The surface of the flagellar secretion chaperone FliS that this binder covered was almost entirely helical, a mix of aliphatic and aromatic side chains with polar and acidic ones. The binder was a helical miniprotein of 80 residues.

Target sequence: MAINNPYNQYKQNSVTTASPEELTLMLYNGAIKFVNIAKIEMEAKNIERTNEAIVRSQDIIRELNGSLNMNYPISENLRTLYTFILEKLIDANIQKDIKIIEEILPIIEEMRDTWKLVIEEVKRQKFAQGAR

Starting binder sequence: MDVFDELERFLDEYGDDPEGLFFKILLKRARLRLSKLTGEDYDRFYQRYVDFVEAAERSGNLASSILLNLVEAEQDLESQ

Computed backbone of the complex, before any changes:
């Protein structure tokens, strides 16, 4: 029921024009956002908002996992990374332990930063192939 | 510096798809980080990559080991 929200309408338009690699980057950034919110709310001892933020980050990681093309052997390695992150987020939520959040956040950030470079390389390859 | 050459060999069988590029770039970032270390820090982190290569060859999950080792090295350096 978010059809009347202008912000959601703007996000939907951006998603429909983005490349698959750009959509993946948006998901990484979203996961990082909610892990950061979980950290802040956990420090404030707000259990309800901590749980909501962790669940949102889990949903995003599950979407990343579900987008993998398992016909490529390397995708099993990415699934291992996503599964590791999901298990840590579950543990952080069960234990309410901010140290687990502090452990996992740099891992997701490193994956996001690496994916930025992937996007740049993919764009470079397309430009070299696409003569005008 | 055979350990990074062995890692590159494992990754050579993956194509130029974005997922393969992801792990190739992870390896380049690990080499860059190691190149900025000296003395005992270099020896310690180099040995960690050797240990990871040996473990990854047994399990077949090399790329995940590179990422986890890179993050652990950053955390260790921050703690001084």
């Amino acid at each position: 029921m978010a059809i009347n929200n202008p912000y959601n309408q703007y996000k939907q338009n951006s998603v429909t024009t983005a490349s698959p690699e750009e959509l993946t980057l948006m998901l990484y950034n979203g996961a990082i956002k909610f892990v950061n919110i979980a950290k802040i709310e956990m420090e404030a001892k707000n259990i309800e908002r901590t749980n909501e933020a962790i669940v949102r980050s889990q949903d995003i990681i599950r979407e990343l996992n579900g987008s993998l093309n398992m016909n490529y052997p390397i995708s099993e390695n990415l699934r291992t990374l996503y599964t590791f992150i999901l298990e840590k987020l579950i543990d952080a939520n069960i234990q309410k332990d901010i140290k687990i959040i502090e452990e996992i956040l740099p891992i997701i950030e490193e994956m996001r930063d690496t994916w930025k470079l992937v996007i740049e390389e993919v764009k470079r390859q397309k430009f070299a192939q696409g003569a005008r | 510096m055979d350990v990074f050459d062995e890692l590159e060999r494992f990754l050579d069988e993956y194509g130029d798809d974005p997922e393969g590029l992801f792990f190739k770039i992870l390896l380049k970032r690990a080499r860059l980080r190691l190149s900025k270390l000296t003395g005992e820090d270099y020896d310690r982190f180099y040995q960690r990559y050797v240990d990871f290569v040996e473990a990854a060859e047994r399990s077949g999950n090399l790329a995940s080991s590179i990422l986890l080792n890179l993050v652990e090295a950053e955390q260790d350096l921050e703690s001084q």

All structures and mutation effects described here came from computational prediction, and none was measured. Each trial mutated the current lead, meaning the best design up to that point, and was compared with it. The first lead was the starting design, which could not be placed on FliS with confidence.

## Trial 1: Glu19Phe and Asn61Ser

Glu19Phe replaced an acid in binder helix 2 with an aromatic ring, and Asn61Ser shortened a polar side chain in helix 4. Neither original residue had reliable contacts. The variant was predicted to bind about as well as the current lead, which stayed in place. Its position on FliS remained uncertain, leaving no contacts to interpret.

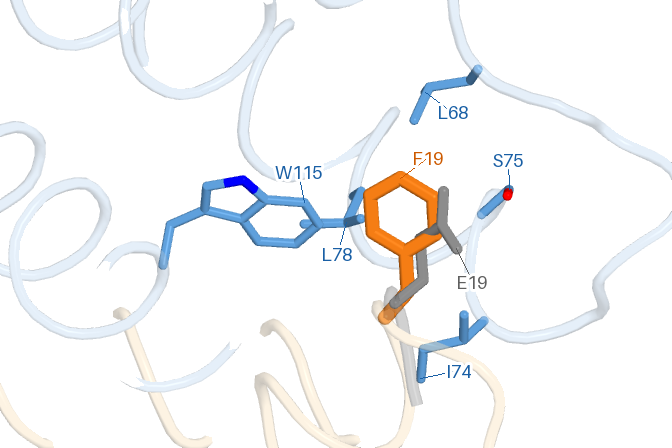
Glu19Phe is shown near target Ile74, Leu78 and Trp115, with the old side chain gray, the new one orange and target residues blue. These views use one predicted model apiece and draw its polar contacts as dashes; the discussion ignores those that don't recur across predictions.

## Trial 2: Phe22Tyr and Ala63Ser

Phe22Tyr in helix 2 and Ala63Ser in helix 4 each added a hydroxyl to a nonpolar binder residue with no established partners. For predicted binding, the pair was harmful and was dropped. With still no dependable arrangement on the target, the structure offered no explanation.

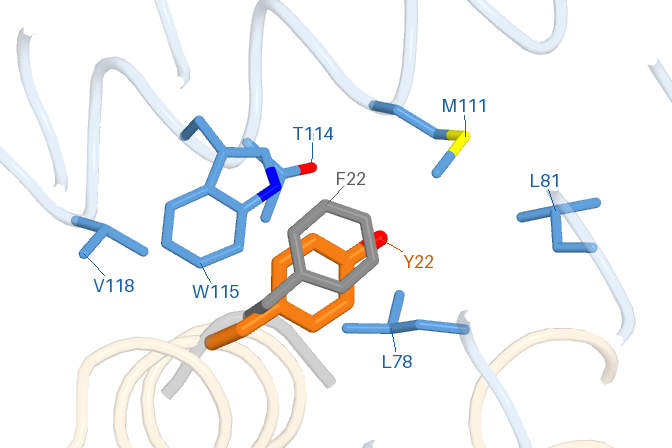
Phe22Tyr is shown with target Leu78, Met111, Thr114 and Trp115.

## Trial 3: Ala63Phe

Ala63Phe exchanged a small helix 4 side chain, whose contacts were unknown, for a large aromatic one. As far as modelled binding went, it was highly beneficial, and the variant became the current lead. The binder now took a definite position, with Phe63 against target Ile74 and Asn77 and its backbone hydrogen-bonded to that asparagine. The ring probably supplied enough nonpolar surface to favor one way of docking.

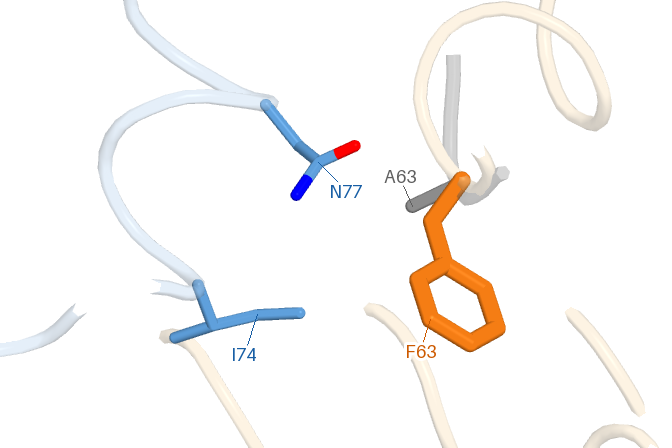
Ala63Phe is shown beside target Ile74 and Asn77.

## Trial 4: Ser64Thr and Leu67Tyr

Ser64Thr and Leu67Tyr enlarged neighboring residues on helix 4. Ser64 had touched target Asn77, Thr80 and Leu81, with a hydrogen bond from its backbone to Asn77, while Leu67 had lain against target Leu81, Glu110 and Met111. According to the prediction, the pair made the binder much worse at holding FliS, and it was discarded.

Thr64 hydrogen-bonded to the target backbone at Asn77, and Tyr67 did so at Ile107 and Met111. However, binder Arg29 lost its packing against target Thr114, and binder Leu70 lost target Glu110. The extra bulk may have shifted the binder at a cost the hydrogen bonds could not repay.

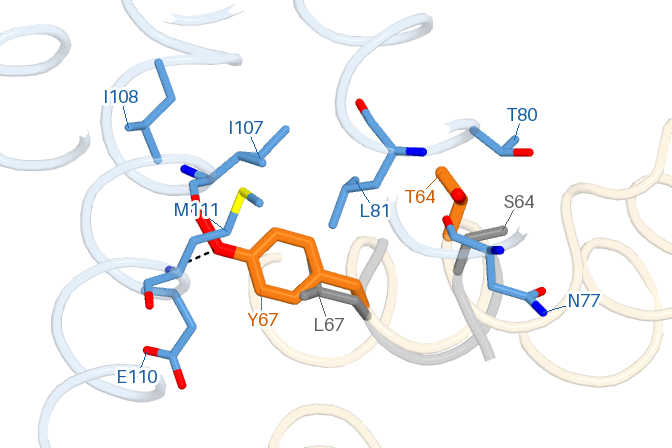
Leu67Tyr and Ser64Thr are shown with target Asn77, Leu81, Ile107 and Met111.

## Trial 5: Tyr14Leu and Gln75Phe

Tyr14Leu removed a helix 1 ring that had rested on target Pro73 and Ile74. Gln75Phe replaced a helix 4 residue that had only grazed target Glu102, Glu103 and Pro106. This variant was a far weaker predicted binder than the current lead and was rejected. It no longer docked reliably. Losing the tyrosine's packing or putting a nonpolar ring near acidic residues could each have been responsible.

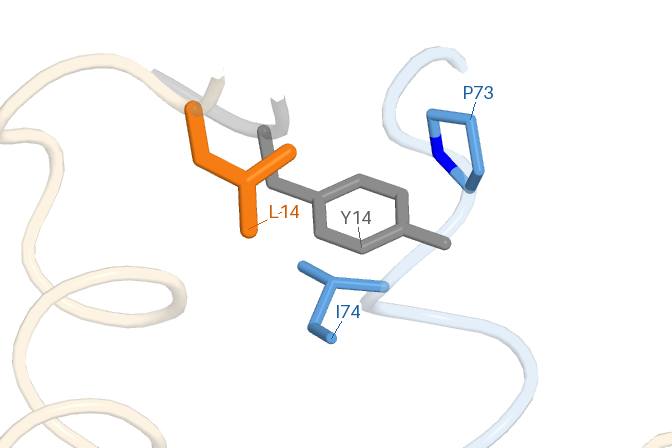
Tyr14Leu is shown next to target Pro73 and Ile74.

## Trial 6: Gly20Ala and Ser64Arg

Gly20Ala added a methyl group where helix 2 brushed target Ile74, and Ser64Arg lengthened the residue beside target Asn77, Thr80 and Leu81. For computed binding, the pair was strongly beneficial, and both mutations entered the current lead.

Ala20 still made only slight contact, whereas Arg64 lay along target Leu81 and Phe84. Binder Leu26 gained contact with target Thr114, while binder Asp17 and Asn61 gave up packing on target Tyr72 and Thr80, respectively, Asn61 also losing its hydrogen bond. Arginine's long carbon chain plausibly reached more nonpolar surface, and alanine may have steadied its helix, but their contributions were not separated.

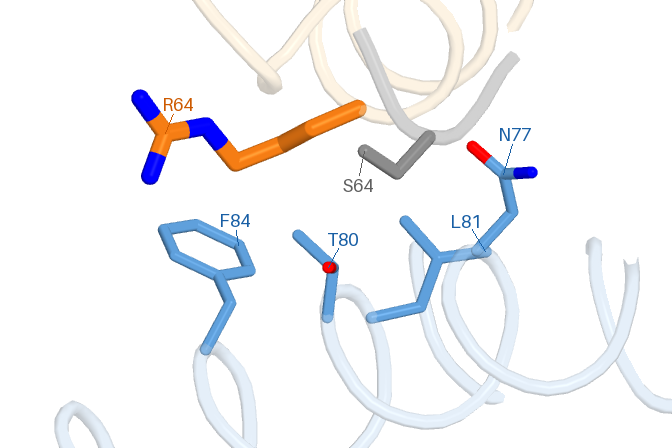
Ser64Arg is shown with target Asn77, Thr80, Leu81 and Phe84.

## Trial 7: Leu26Ile and Phe63Ala

Leu26Ile reshaped the helix 2 residue touching target Thr114, and Phe63Ala took the ring away from target Asn77. In terms of predicted binding, the combination was severely detrimental and was not kept. Ile26 and Ala63 retained those partners, so contacts alone did not explain the drop. Alanine's smaller surface was a likely factor, given trial 3, though isoleucine may also have contributed.

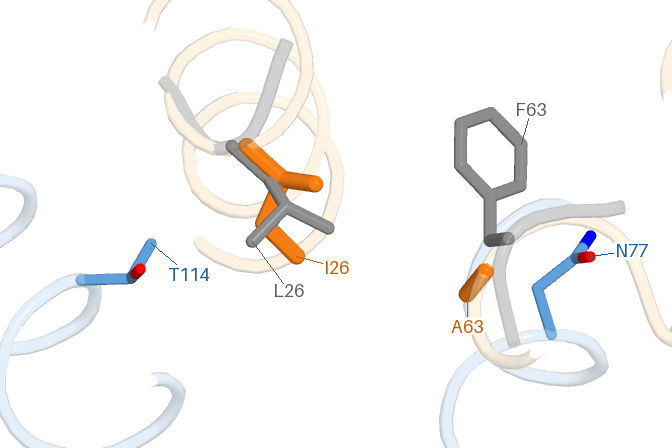
Phe63Ala and Leu26Ile are shown with target Asn77 and Thr114.

## Trial 8: Arg29Val

Arg29Val replaced a helix 2 arginine that had formed a salt bridge with target Glu110 and had both hydrogen-bonded to and leaned on target Thr114. In the prediction, it left the binder far less able to hold FliS, so arginine stayed. No trustworthy docking remained. Short, uncharged valine could reproduce neither polar interaction, suggesting that they had helped fix the binder's position.

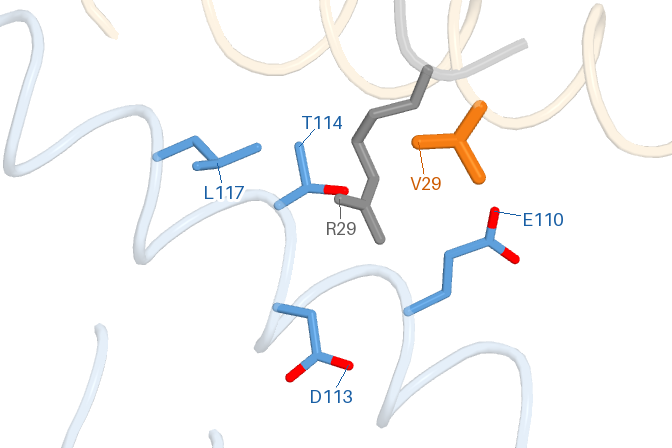
Arg29Val is shown with target Glu110, Asp113, Thr114 and Leu117.

## Trial 9: Asp17Tyr and Val71Trp

Asp17Tyr altered a binder loop residue that had skimmed target Tyr72 and Ile74. Val71Trp enlarged a helix 4 residue seated against target Pro106, Ile107 and Glu110. The variant was modelled as a much weaker binder than the current lead and was set aside. Tyr17 settled against target Tyr72, but Trp71 kept only target Pro106, and binder Leu26 lost target Thr114. Tryptophan was perhaps too large for valine's place, although it was not tested alone.

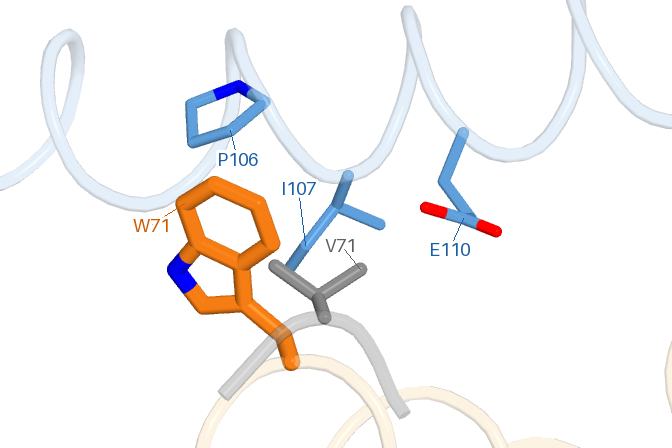
Val71Trp is shown beside target Pro106, Ile107 and Glu110.

## Trial 10: Leu67Phe

Leu67Phe put a ring where the binder's leucine had nestled among target Leu81, Ile107, Glu110 and Met111. For expected binding, it was very harmful, and leucine was retained. Phe67 touched the same residues, but binder Leu26 came away from target Thr114 while binder Asp17 gained packing on target Tyr72. As with tyrosine in trial 4, a rigid ring here seemed to disturb the seating of helix 2.

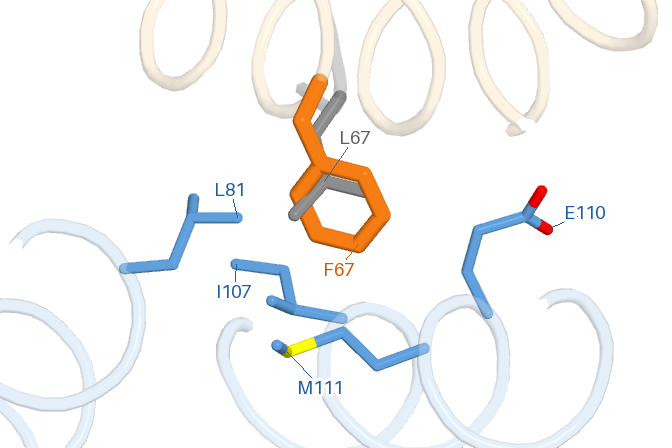
Leu67Phe is shown among target Leu81, Ile107, Glu110 and Met111.

## Trial 11: Val3Pro

Val3Pro changed a residue near the start of helix 1 that had no consistent contact with FliS. As far as predicted binding went, it was neutral, and the current lead was unchanged. Pro3 also stayed off the target. Proline is often tolerated in the first turn of a helix, which may explain why it mattered little.

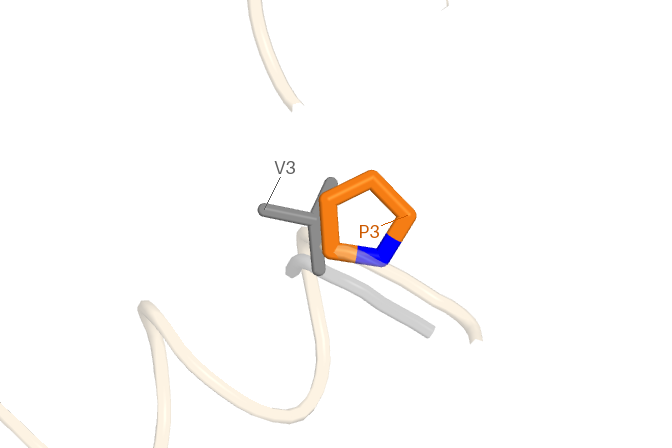
Val3Pro is shown with no target residue close enough to draw.

## Trial 12: Leu68Lys and Leu70Ile

Leu68Lys introduced a charge where helix 4 had met target Phe84 and Ile107, and Leu70Ile altered the branching of a residue against target Glu110. According to the prediction, the pair worsened the binder's hold, and neither mutation was kept. Ile70 preserved its contact, while Lys68 kept target Phe84 but lost Ile107. Lysine may have suited that nonpolar patch poorly, though a cost from isoleucine could not be excluded.

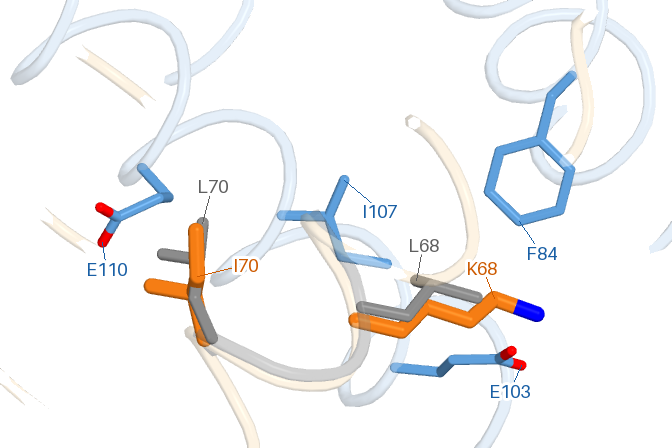
Leu68Lys and Leu70Ile are shown with target Phe84, Ile107 and Glu110.

## Trial 13: Arg64Lys

Arg64Lys substituted another long, positive side chain for the arginine lying on target Leu81 and Phe84. The variant was computed to be about as effective a binder as the current lead, which kept arginine. Lys64 covered the same residues, suggesting that a long chain with a charged tip sufficed and that arginine's particular head group was dispensable.

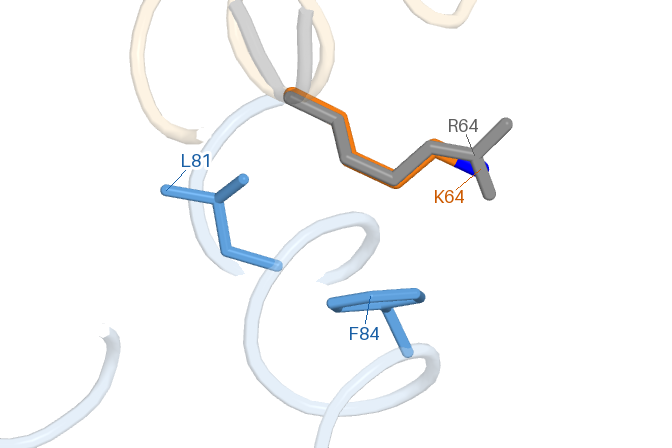
Arg64Lys is shown alongside target Leu81 and Phe84.

## Trial 14: Leu26Glu

Leu26Glu placed an acid at the helix 2 position that had rested on target Thr114. For predicted binding, it was severely harmful and was rejected. The binder could no longer be positioned with any certainty. Partly burying a negative charge was probably costly, especially near target Glu110.

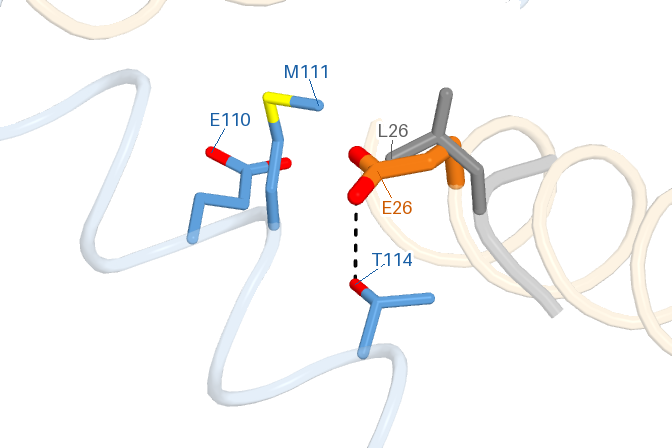
Leu26Glu is shown with target Glu110, Met111 and Thr114.

## Trial 15: Leu26Thr

Leu26Thr replaced the same leucine, against target Thr114, with a small, uncharged polar residue. Where modelled binding was concerned, it was detrimental, though less so than glutamate, and leucine stayed. Thr26 scarcely reached target Thr114. Together, the two trials suggested that this position needed nonpolar reach and tolerated a negative charge particularly badly.

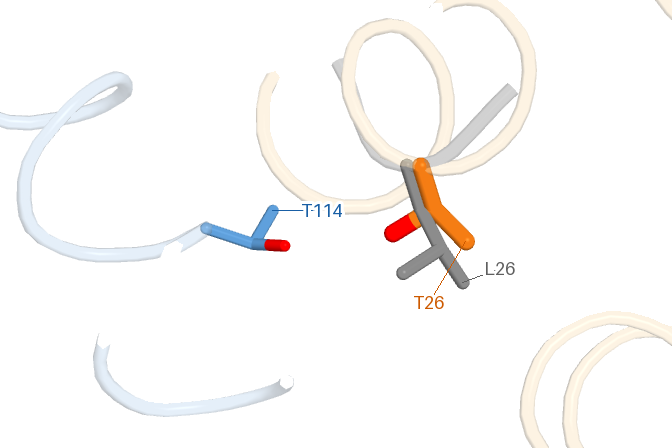
Leu26Thr is shown next to target Thr114.

## Trial 16: Asp17Ser and Ser59Asn

Asp17Ser removed a charge from the binder loop in glancing contact with target Tyr72 and Ile74. Ser59Asn changed a helix 3 residue with no lasting target contact. The prediction had the pair making the binder better at holding FliS, and both joined the current lead. Ser17 only brushed target Ile74, and Asn59 stayed clear, so the contacts did not explain the gain. An effect on the binder's own shape or charge was possible.

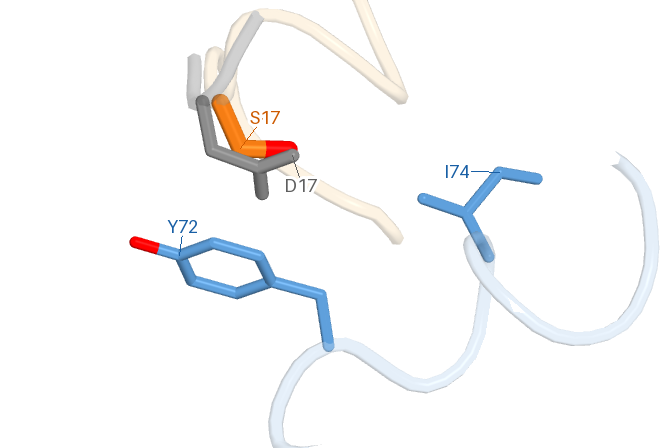
Asp17Ser is shown near target Tyr72 and Ile74.

## Trial 17: Ala30Ser and Leu68Met

Ala30Ser added a hydroxyl to a helix 2 residue without a regular target partner, and Leu68Met replaced the leucine on target Phe84 and Ile107. The variant was a weaker predicted binder than the current lead and was dropped. Ser30 gained no partner, Met68 kept only target Phe84, and binder Leu26 lost target Thr114. Either lost contact might have mattered, and serine may have unsettled helix 2.

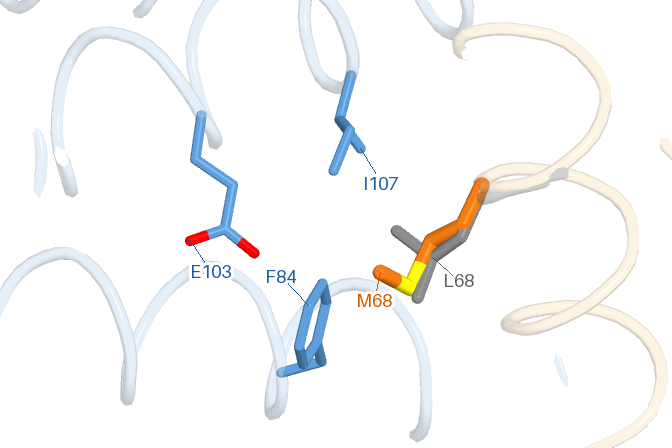
Leu68Met is shown with target Phe84, Glu103 and Ile107.

## Trial 18: Arg9Ala and Leu68Met

Arg9Ala trimmed a helix 1 residue outside the interface, while Leu68Met again replaced the leucine touching target Phe84 and Ile107. For computed binding, the pair was inconsequential and was not adopted. Ala9 stayed off the target and Met68 again lost target Ile107, but binder Leu26 held its contact. This pointed toward Ala30Ser as the liability in trial 17, unless Arg9Ala was masking a cost of methionine.

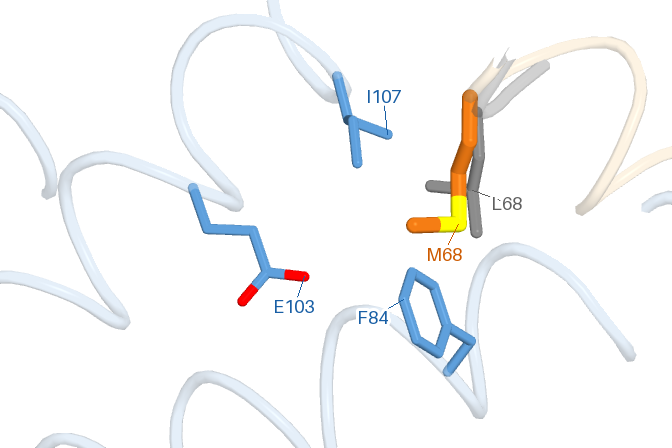
Leu68Met is shown beside target Phe84, Glu103 and Ile107.

## Trial 19: Phe22Tyr

Phe22Tyr, this time alone, added a hydroxyl to the helix 2 ring surrounded by target Leu78, Met111, Thr114, Trp115 and Val118. As far as predicted binding went, it was highly detrimental, and phenylalanine remained. Tyr22 hydrogen-bonded to the backbone of target Met111 but stopped packing against that residue, and binder Pro18 lost target Trp115. The largely nonpolar pocket apparently had little room for a hydroxyl, even one that found a partner.

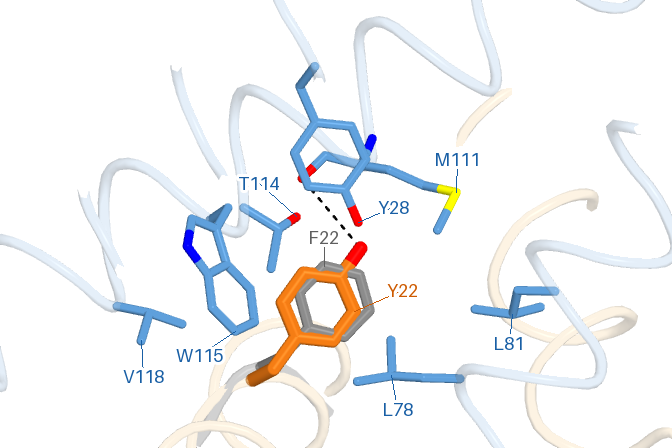
Phe22Tyr is shown among target Leu78, Met111, Thr114, Trp115 and Val118.

## The final design and what FliS favored

The best design was the lead from trial 16, carrying Asp17Ser, Gly20Ala, Ser59Asn, Ala63Phe and Ser64Arg. It had a confidently modelled interface and was predicted to bind far better than the starting design.

Final binder sequence: MDVFDELERFLDEYGDSPEALFFKILLKRARLRLSKLTGEDYDRFYQRYVDFVEAAERNGNLFRSILLNLVEAEQDLESQ

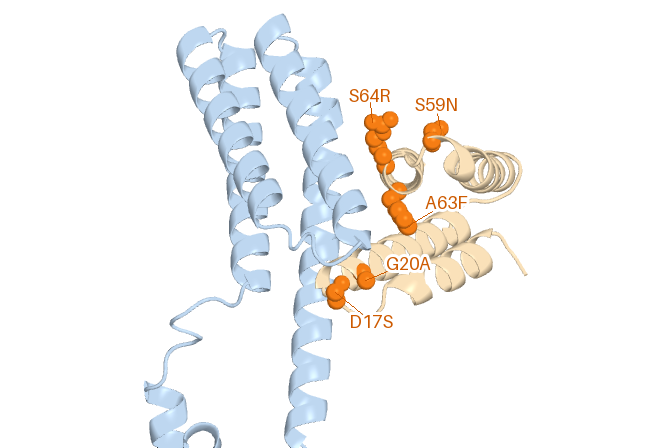
The final complex is shown with FliS pale blue, the binder pale orange and the side chains that differ from the start as orange spheres.

The predictions favored a mostly nonpolar interface carried by binder helices 2 and 4. On helix 2, they preferred phenylalanine at position 22 in the pocket around target Met111 and Trp115, leucine at 26 against target Thr114, and arginine at 29 paired with target Glu110. Binder Arg33 formed another salt bridge to that glutamate, while binder Pro18, Leu21, Phe23 and Ile25 extended the packing, though none of these was varied.

On helix 4, the predictions favored phenylalanine at 63 against target Asn77 and leucine at 67 between target Leu81 and Met111. Arginine and lysine served about equally at 64, reaching target Leu81 and Phe84. Less direct evidence, from paired mutations, supported a nonpolar residue at binder position 68, a compact one at 71, and tyrosine at 14 in helix 1.

The predictions argued against aromatic rings at binder position 67, polar or acidic residues at 26, a hydroxyl on the ring at 22, and loss of the arginine at 29. They favored side chains that fitted without disturbing contacts elsewhere, even over larger ones that added hydrogen bonds to FliS.